The target was a DUF961 domain-containing protein from Enterococcus.

Target sequence: MDYLKLKPKETFGTLSFVGKPIKGAEYMQGSGQDRKHVGNYVRMLSSRQAETLEFIVDPRINLSEFKFGDVVTIEDVKAEPMVEATRNGAIKGWRLFVQSIKKGNA

Starting antibody Fv, numbered sequentially along each chain: VH: QVQLVQSGAEVKKPGASVKVSCKASGYNITKYFTNWMRQAPGQGLEWMGWIYPDIGLIKYADKFQGRVTFTLDTSISTAYMELSRLRSDDTAVYYCARIDSDTAALDYWGQGTLVTVSS VL: DVVMTQSPLSLPVTLGQPASISCRSSQSLESDDFDVYLHWYLQKPGQSPQLLIYKISNRFSGVPDRFSGSGSGTDFTLKISRVEAEDVGVYYCMQINNLPLTFGQGTKLEIK

None of these antibodies was made or assayed, so every structure and binding effect described is a computed prediction.

## Mutant 1: light-chain F34K and N97D

The first mutant put lysine in place of light-chain Phe34 in CDR-L1 and aspartate in place of Asn97 in CDR-L3. The starting design, which served as the first reference, could not be placed reliably on the target, so neither residue had assignable contacts. Predicted binding was weaker, and both mutations were dropped. The mutant's placement was also uncertain, leaving no structural explanation.

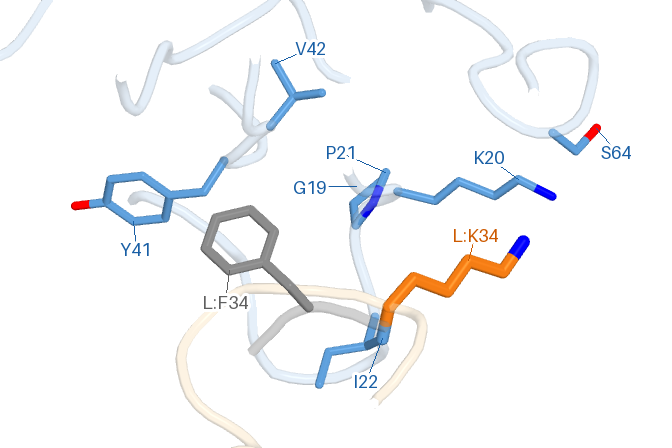
Light-chain F34K with target residues including Lys20, Ile22 and Tyr41, showing the old side chain in gray, the new in orange and the target in blue. Here and below, any dashes link polar atoms that lie close in one sampled model; only those that persist from model to model count as bonds in the text.

## Mutant 2: light-chain F34D and I96Y

Light-chain Phe34 next became an acidic aspartate, while Ile96 in CDR-L3 became a larger tyrosine. Their original partners were unknown. This pair weakened predicted binding and was set aside, with no dependable structure to show why.

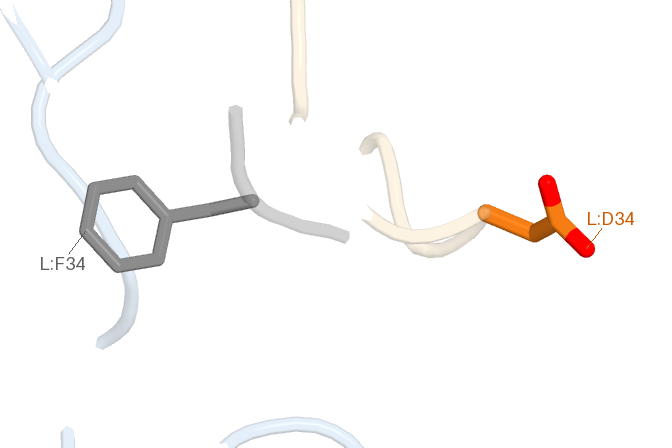
Light-chain F34D, with the old binder laid onto the new pose and no target residue near enough to draw.

## Mutant 3: heavy-chain D102N and light-chain I96T

D102N removed the charge of heavy-chain Asp102 in CDR-H3, and I96T made light-chain Ile96 smaller and more polar. Again there were no reference contacts to consult. Binding was predicted to be weaker, so the starting design stayed. The complex remained too uncertain to suggest a cause.

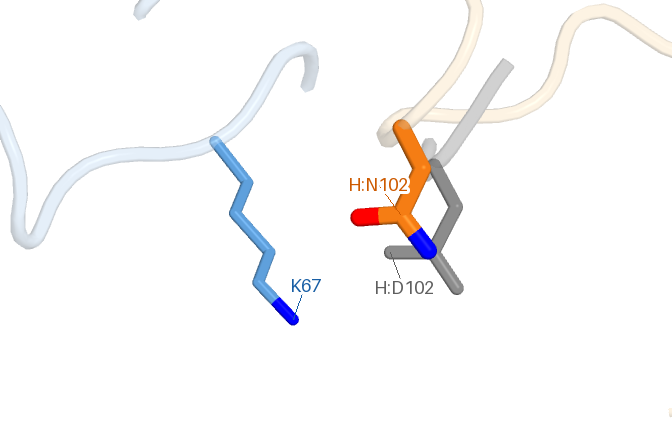
Heavy-chain D102N beside target Lys67.

## Mutant 4: heavy-chain D54P

Proline replaced heavy-chain Asp54 in CDR-H2, whose contacts were likewise undefined. Predicted binding was stronger, and this mutant became the reference.

The antibody now had a credible position on the target, although Pro54 itself only grazed target Thr14 and Val71. Proline restricts the backbone, so it may have helped by shaping the loop for its neighbours. Removing a negative charge could also have contributed.

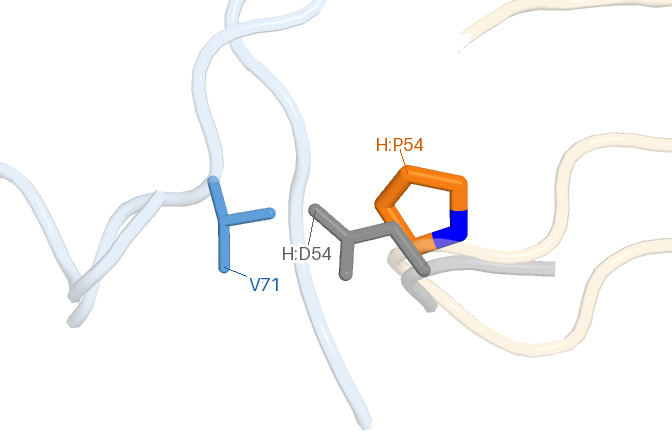
Heavy-chain D54P beside target Val71.

## Mutant 5: heavy-chain Y52N and light-chain F34G

These mutations removed aromatic rings from both chains. Heavy-chain Tyr52 in CDR-H2 had rested against target Gly69 and hydrogen-bonded to its backbone, while light-chain Phe34 had lain against target Tyr41, Val42 and Arg43. The result was much weaker predicted binding, and the reference stood.

The mutant no longer docked convincingly. A glycine leaves backbone exposed for a flat ring to cover, and the short asparagine probably could not do this at target Gly69. The mutations were not tried separately, however.

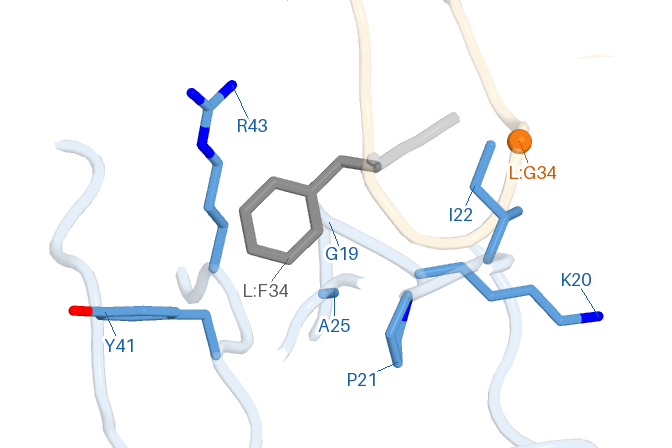
Light-chain F34G laid onto the earlier design's pose, with target residues including Lys20, Tyr41 and Arg43.

## Mutant 6: heavy-chain L57Y and light-chain N97Q

Both side chains grew here. Heavy-chain Leu57 in CDR-H2 had made hydrophobic contact with target Leu45 and Ala50, and light-chain Asn97 had just reached target Arg43. Predicted binding weakened, and neither mutation was kept.

No reliable complex emerged. Tyrosine may have been too bulky or rigid for the leucine's site, but the glutamine could also have been responsible.

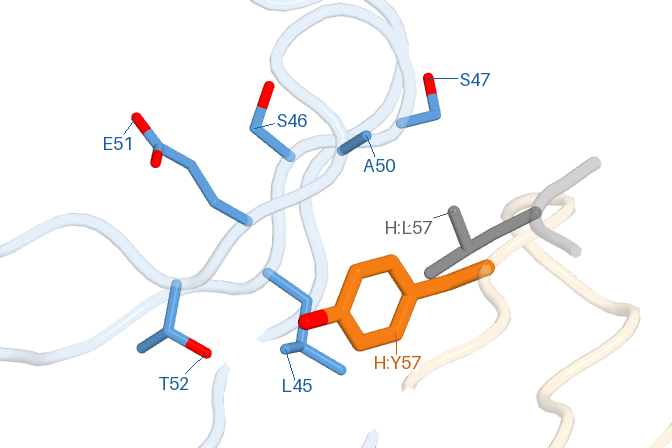
Heavy-chain L57Y with target residues including Leu45, Ser47 and Ala50.

## Mutant 7: heavy-chain F33M and Y52Q

Flexible side chains replaced heavy-chain Phe33 in CDR-H1, which had pressed against target Leu45 and Phe68, and heavy-chain Tyr52, the partner of target Gly69. Binding was predicted to be far weaker, and the mutant was discarded.

Its position on the target became uncertain, as had happened when Tyr52 was last replaced. The rings plausibly supplied flat, rigid surfaces that methionine and glutamine lacked, though their separate shares were unknown.

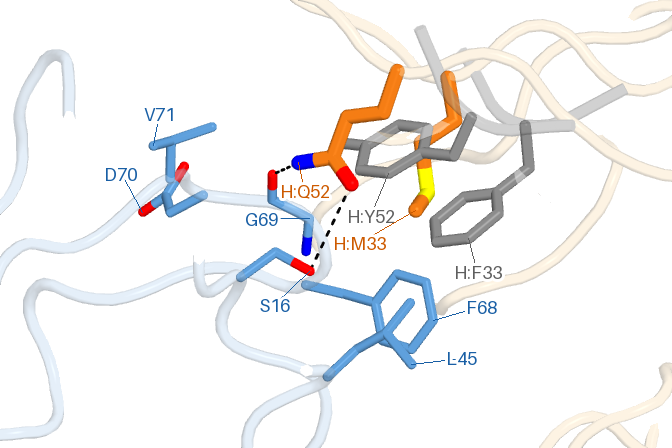
Heavy-chain Y52Q and F33M with target residues including Leu45, Phe68 and Gly69.

## Mutant 8: heavy-chain D102A and light-chain L29Y

Alanine replaced heavy-chain Asp102, which had formed a salt bridge with target Lys67. Tyrosine replaced light-chain Leu29 in CDR-L1, which had no lasting contact with the target. Together they gave stronger predicted binding and were carried forward.

Neither new residue touched the target consistently, so contacts did not explain the gain. The salt bridge appeared dispensable, perhaps because pairing charges often barely repays the cost of stripping away their water.

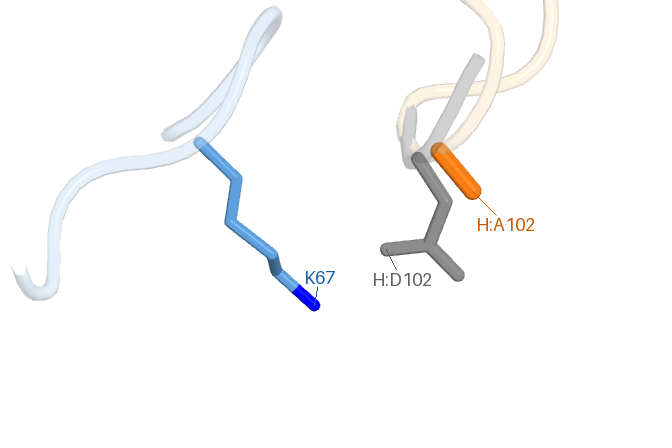
Heavy-chain D102A beside target Lys67.

## Mutant 9: heavy-chain A104G and light-chain F34Y

A104G removed the methyl group of heavy-chain Ala104, a CDR-H3 residue that had sat against target Phe68. F34Y added a hydroxyl to light-chain Phe34, which had contacted target Gly19 to Pro21 and Tyr41 to Arg43. Predicted binding became much weaker, leaving the reference in place.

Heavy-chain Gly104 only brushed target Phe68. Light-chain Tyr34 met target Tyr41 and Arg43 and hydrogen-bonded to Glu54. The light-chain Asn97 backbone gained a hydrogen bond to target Arg43, while light-chain Asp33 lost its backbone bond to target Ile22. The new bonds apparently did not make up for the lost contacts, though either mutation could have caused the decline.

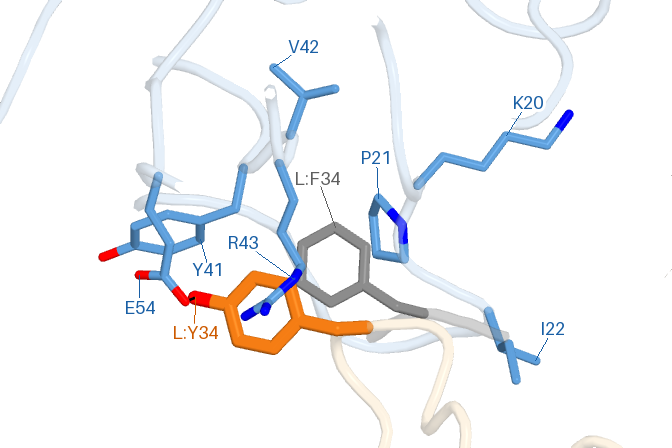
Light-chain F34Y with target residues including Tyr41, Arg43 and Glu54.

## Mutant 10: light-chain D35F

Light-chain Asp35 in CDR-L1, whose backbone had hydrogen-bonded to that of target Lys20, became phenylalanine. Predicted binding was about the same, and the mutation was not kept.

The ring lay against target Gly19, Lys20 and Ile22. However, light-chain Asp33 lost its backbone bond to target Ile22 and its contact with Gly24, and light-chain Phe34 left target Pro21. These losses may have cancelled the added packing.

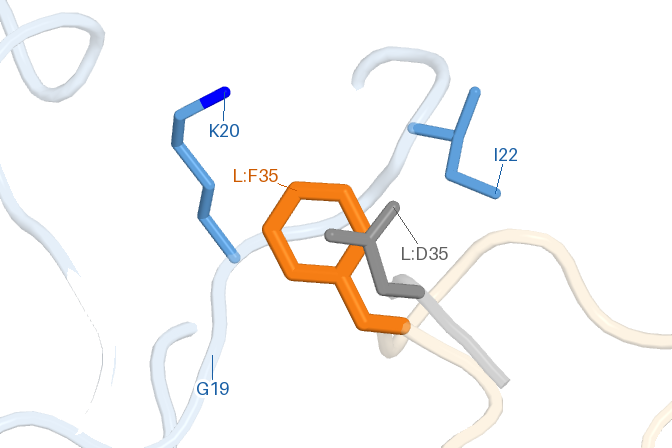
Light-chain D35F with target Gly19, Lys20 and Ile22.

## Mutant 11: heavy-chain A102D and light-chain D32Y

Heavy-chain Ala102, which had no persistent target partner, reverted to aspartate. Light-chain Asp32 in CDR-L1, at the fringe of target Ile22 and Lys23, became tyrosine. There was little change in predicted binding, so the reference held.

The salt bridge to target Lys67 returned, and the tyrosine only skimmed target Lys23 and Gly24. The light-chain Asn97 backbone bonded to target Arg43, while light-chain Asp33 left target Gly24. Once more, the salt bridge seemed to add little.

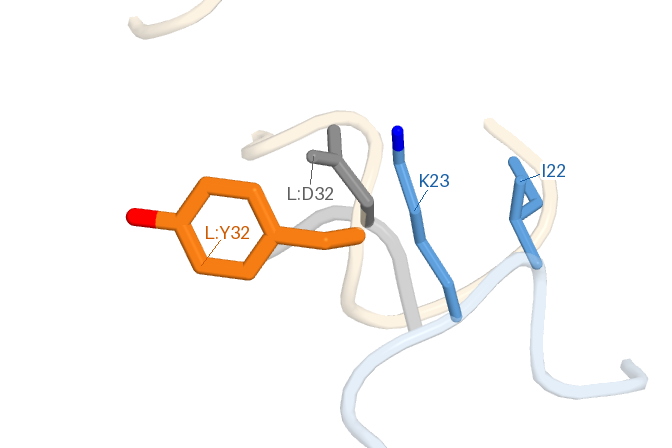
Light-chain D32Y with target Ile22 and Lys23.

## Mutant 12: heavy-chain L57M

Methionine replaced heavy-chain Leu57, which had nestled against target Leu45, Ser47 and Ala50. Predicted binding was essentially unchanged, and leucine was retained.

Methionine reached the same partners, although light-chain Asp35 lost its backbone pairing with target Lys20. The site seemed to accept another nonpolar side chain of similar size.

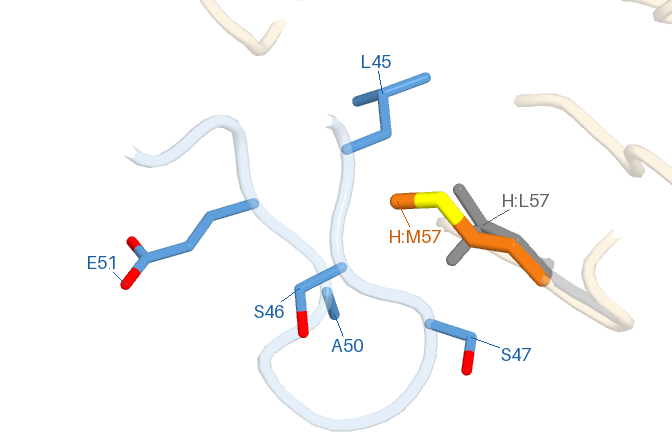
Heavy-chain L57M with target residues including Leu45, Ser47 and Ala50.

## Mutant 13: heavy-chain Y52R and light-chain D32Y

Arginine replaced heavy-chain Tyr52 at target Gly69, and tyrosine again replaced light-chain Asp32, which had lightly touched target Ile22 and Lys23. Far weaker predicted binding followed, and both were rejected.

Arginine kept the hydrogen bond to the target Gly69 backbone but lost the packing. Nearby, heavy-chain Ile55 came away from target Ser16, Leu45 and Ser47. New contacts, including heavy-chain Trp50 with target Phe68 and light-chain Tyr32 with target Lys23, did not compensate. Since D32Y had been tolerated in mutant 11, Y52R was the likelier cause, suggesting that the ring mattered beyond its hydrogen bond.

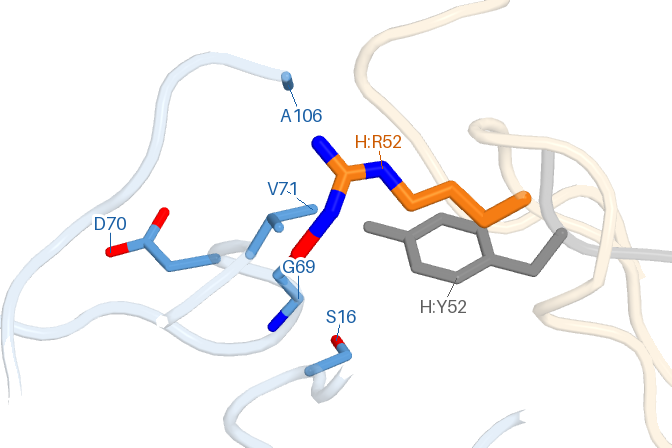
Heavy-chain Y52R with target residues including Ser16, Gly69 and Asp70.

## Mutant 14: light-chain F34G and L101Y

Light-chain Phe34 lost the ring that had spanned target Gly19 to Pro21 and Tyr41 to Arg43. Light-chain Leu101 in CDR-L3, which had no regular target contact, became tyrosine. Binding was predicted to be stronger, making this the new reference.

The glycine only grazed target Lys20 and Pro21, and the tyrosine just reached target Phe68. Light-chain Asp33 traded its contacts with target Ile22 and Gly24 for a salt bridge to Lys20. Light-chain Tyr29 settled against target Ile22, and light-chain Asp35 against target Gly19.

Glycine may have let CDR-L1 rearrange, though L101Y could share the credit. The result also pointed to Y52N as the likelier problem in mutant 5.

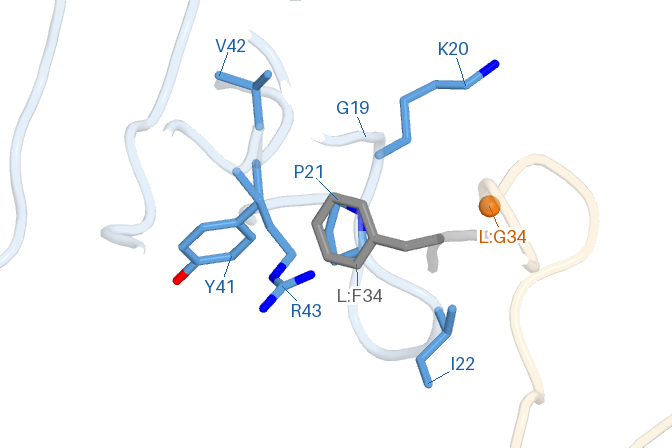
Light-chain F34G with target residues including Lys20, Pro21 and Tyr41.

## Mutant 15: light-chain D35F and N98E

Phenylalanine again replaced light-chain Asp35, which now lay against target Gly19 and Lys20 and hydrogen-bonded to the Lys20 backbone. Glutamate replaced light-chain Asn98 in CDR-L3, which had marginal contact with target Arg43. Predicted binding strengthened, and both mutations were kept.

The new ring met target Phe17, Lys20 and Leu63, a largely nonpolar setting, and the glutamate rested on target Ile22. Light-chain Glu30 gained a hydrogen bond to the target Gly24 backbone, and heavy-chain Phe33 reached target Gly69. Light-chain Tyr37 moved from target Val18 to Gly19, and light-chain Asn97 lost its bond to target Arg43.

D35F alone had been neutral, so the gain could have come from N98E, from a loop altered by light-chain Gly34, or from their combination.

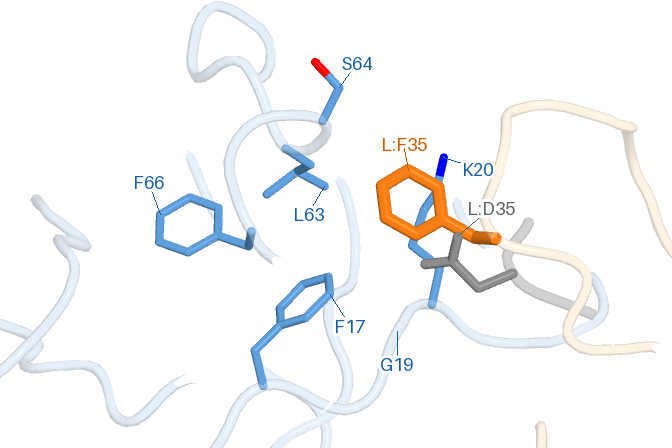
Light-chain D35F with target residues including Phe17, Lys20 and Leu63.

## The final design and what the predictions favored

Mutant 15 was the best overall, with far stronger predicted binding than the start and a confidently modelled interface. It carried heavy-chain D54P and D102A and light-chain L29Y, F34G, D35F, N98E and L101Y.

Final sequence: VH: QVQLVQSGAEVKKPGASVKVSCKASGYNITKYFTNWMRQAPGQGLEWMGWIYPPIGLIKYADKFQGRVTFTLDTSISTAYMELSRLRSDDTAVYYCARIDSATAALDYWGQGTLVTVSS VL: DVVMTQSPLSLPVTLGQPASISCRSSQSYESDDGFVYLHWYLQKPGQSPQLLIYKISNRFSGVPDRFSGSGSGTDFTLKISRVEAEDVGVYYCMQINELPYTFGQGTKLEIK

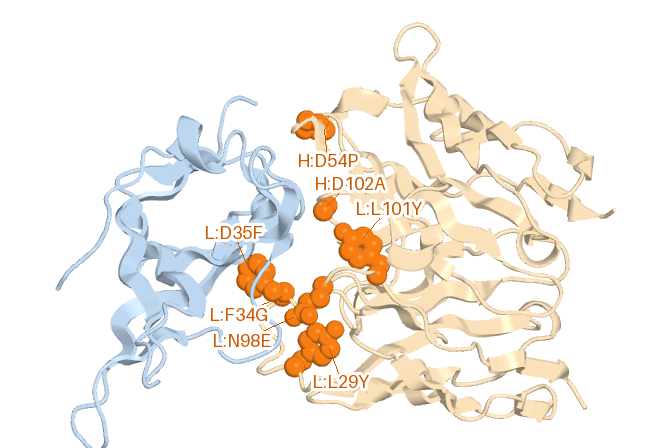
The whole final complex, with the target in pale blue, the binder in pale orange and side chains that differ from the start as orange spheres.

The predictions favored nonpolar cover for target Leu45, Phe68 and Gly69. Heavy-chain Tyr52 supplied a ring and a hydrogen bond at Gly69. Aromatic heavy-chain Phe33 and Trp50 and aliphatic Ile55 and Leu57 surrounded target Leu45, with methionine tolerated at position 57 and proline preferred to aspartate at 54. Target Phe68 was held by heavy-chain Phe33, Ile99 and Ala104 and light-chain Tyr37 and Ile96.

Along target Phe17 to Ala25, the favored light chain combined aromatics at positions 29 and 35, hydrogen bonds from Glu30 to the target backbone, an acid at 33 facing target Lys20, and glycine at 34.

The clearest thing to avoid was replacing heavy-chain Tyr52, since every mutant that did so had much weaker predicted binding. On the less certain evidence of paired mutations, the predictions also disfavored heavy-chain F33M, L57Y and A104G, and a charged residue or tyrosine at light-chain position 34.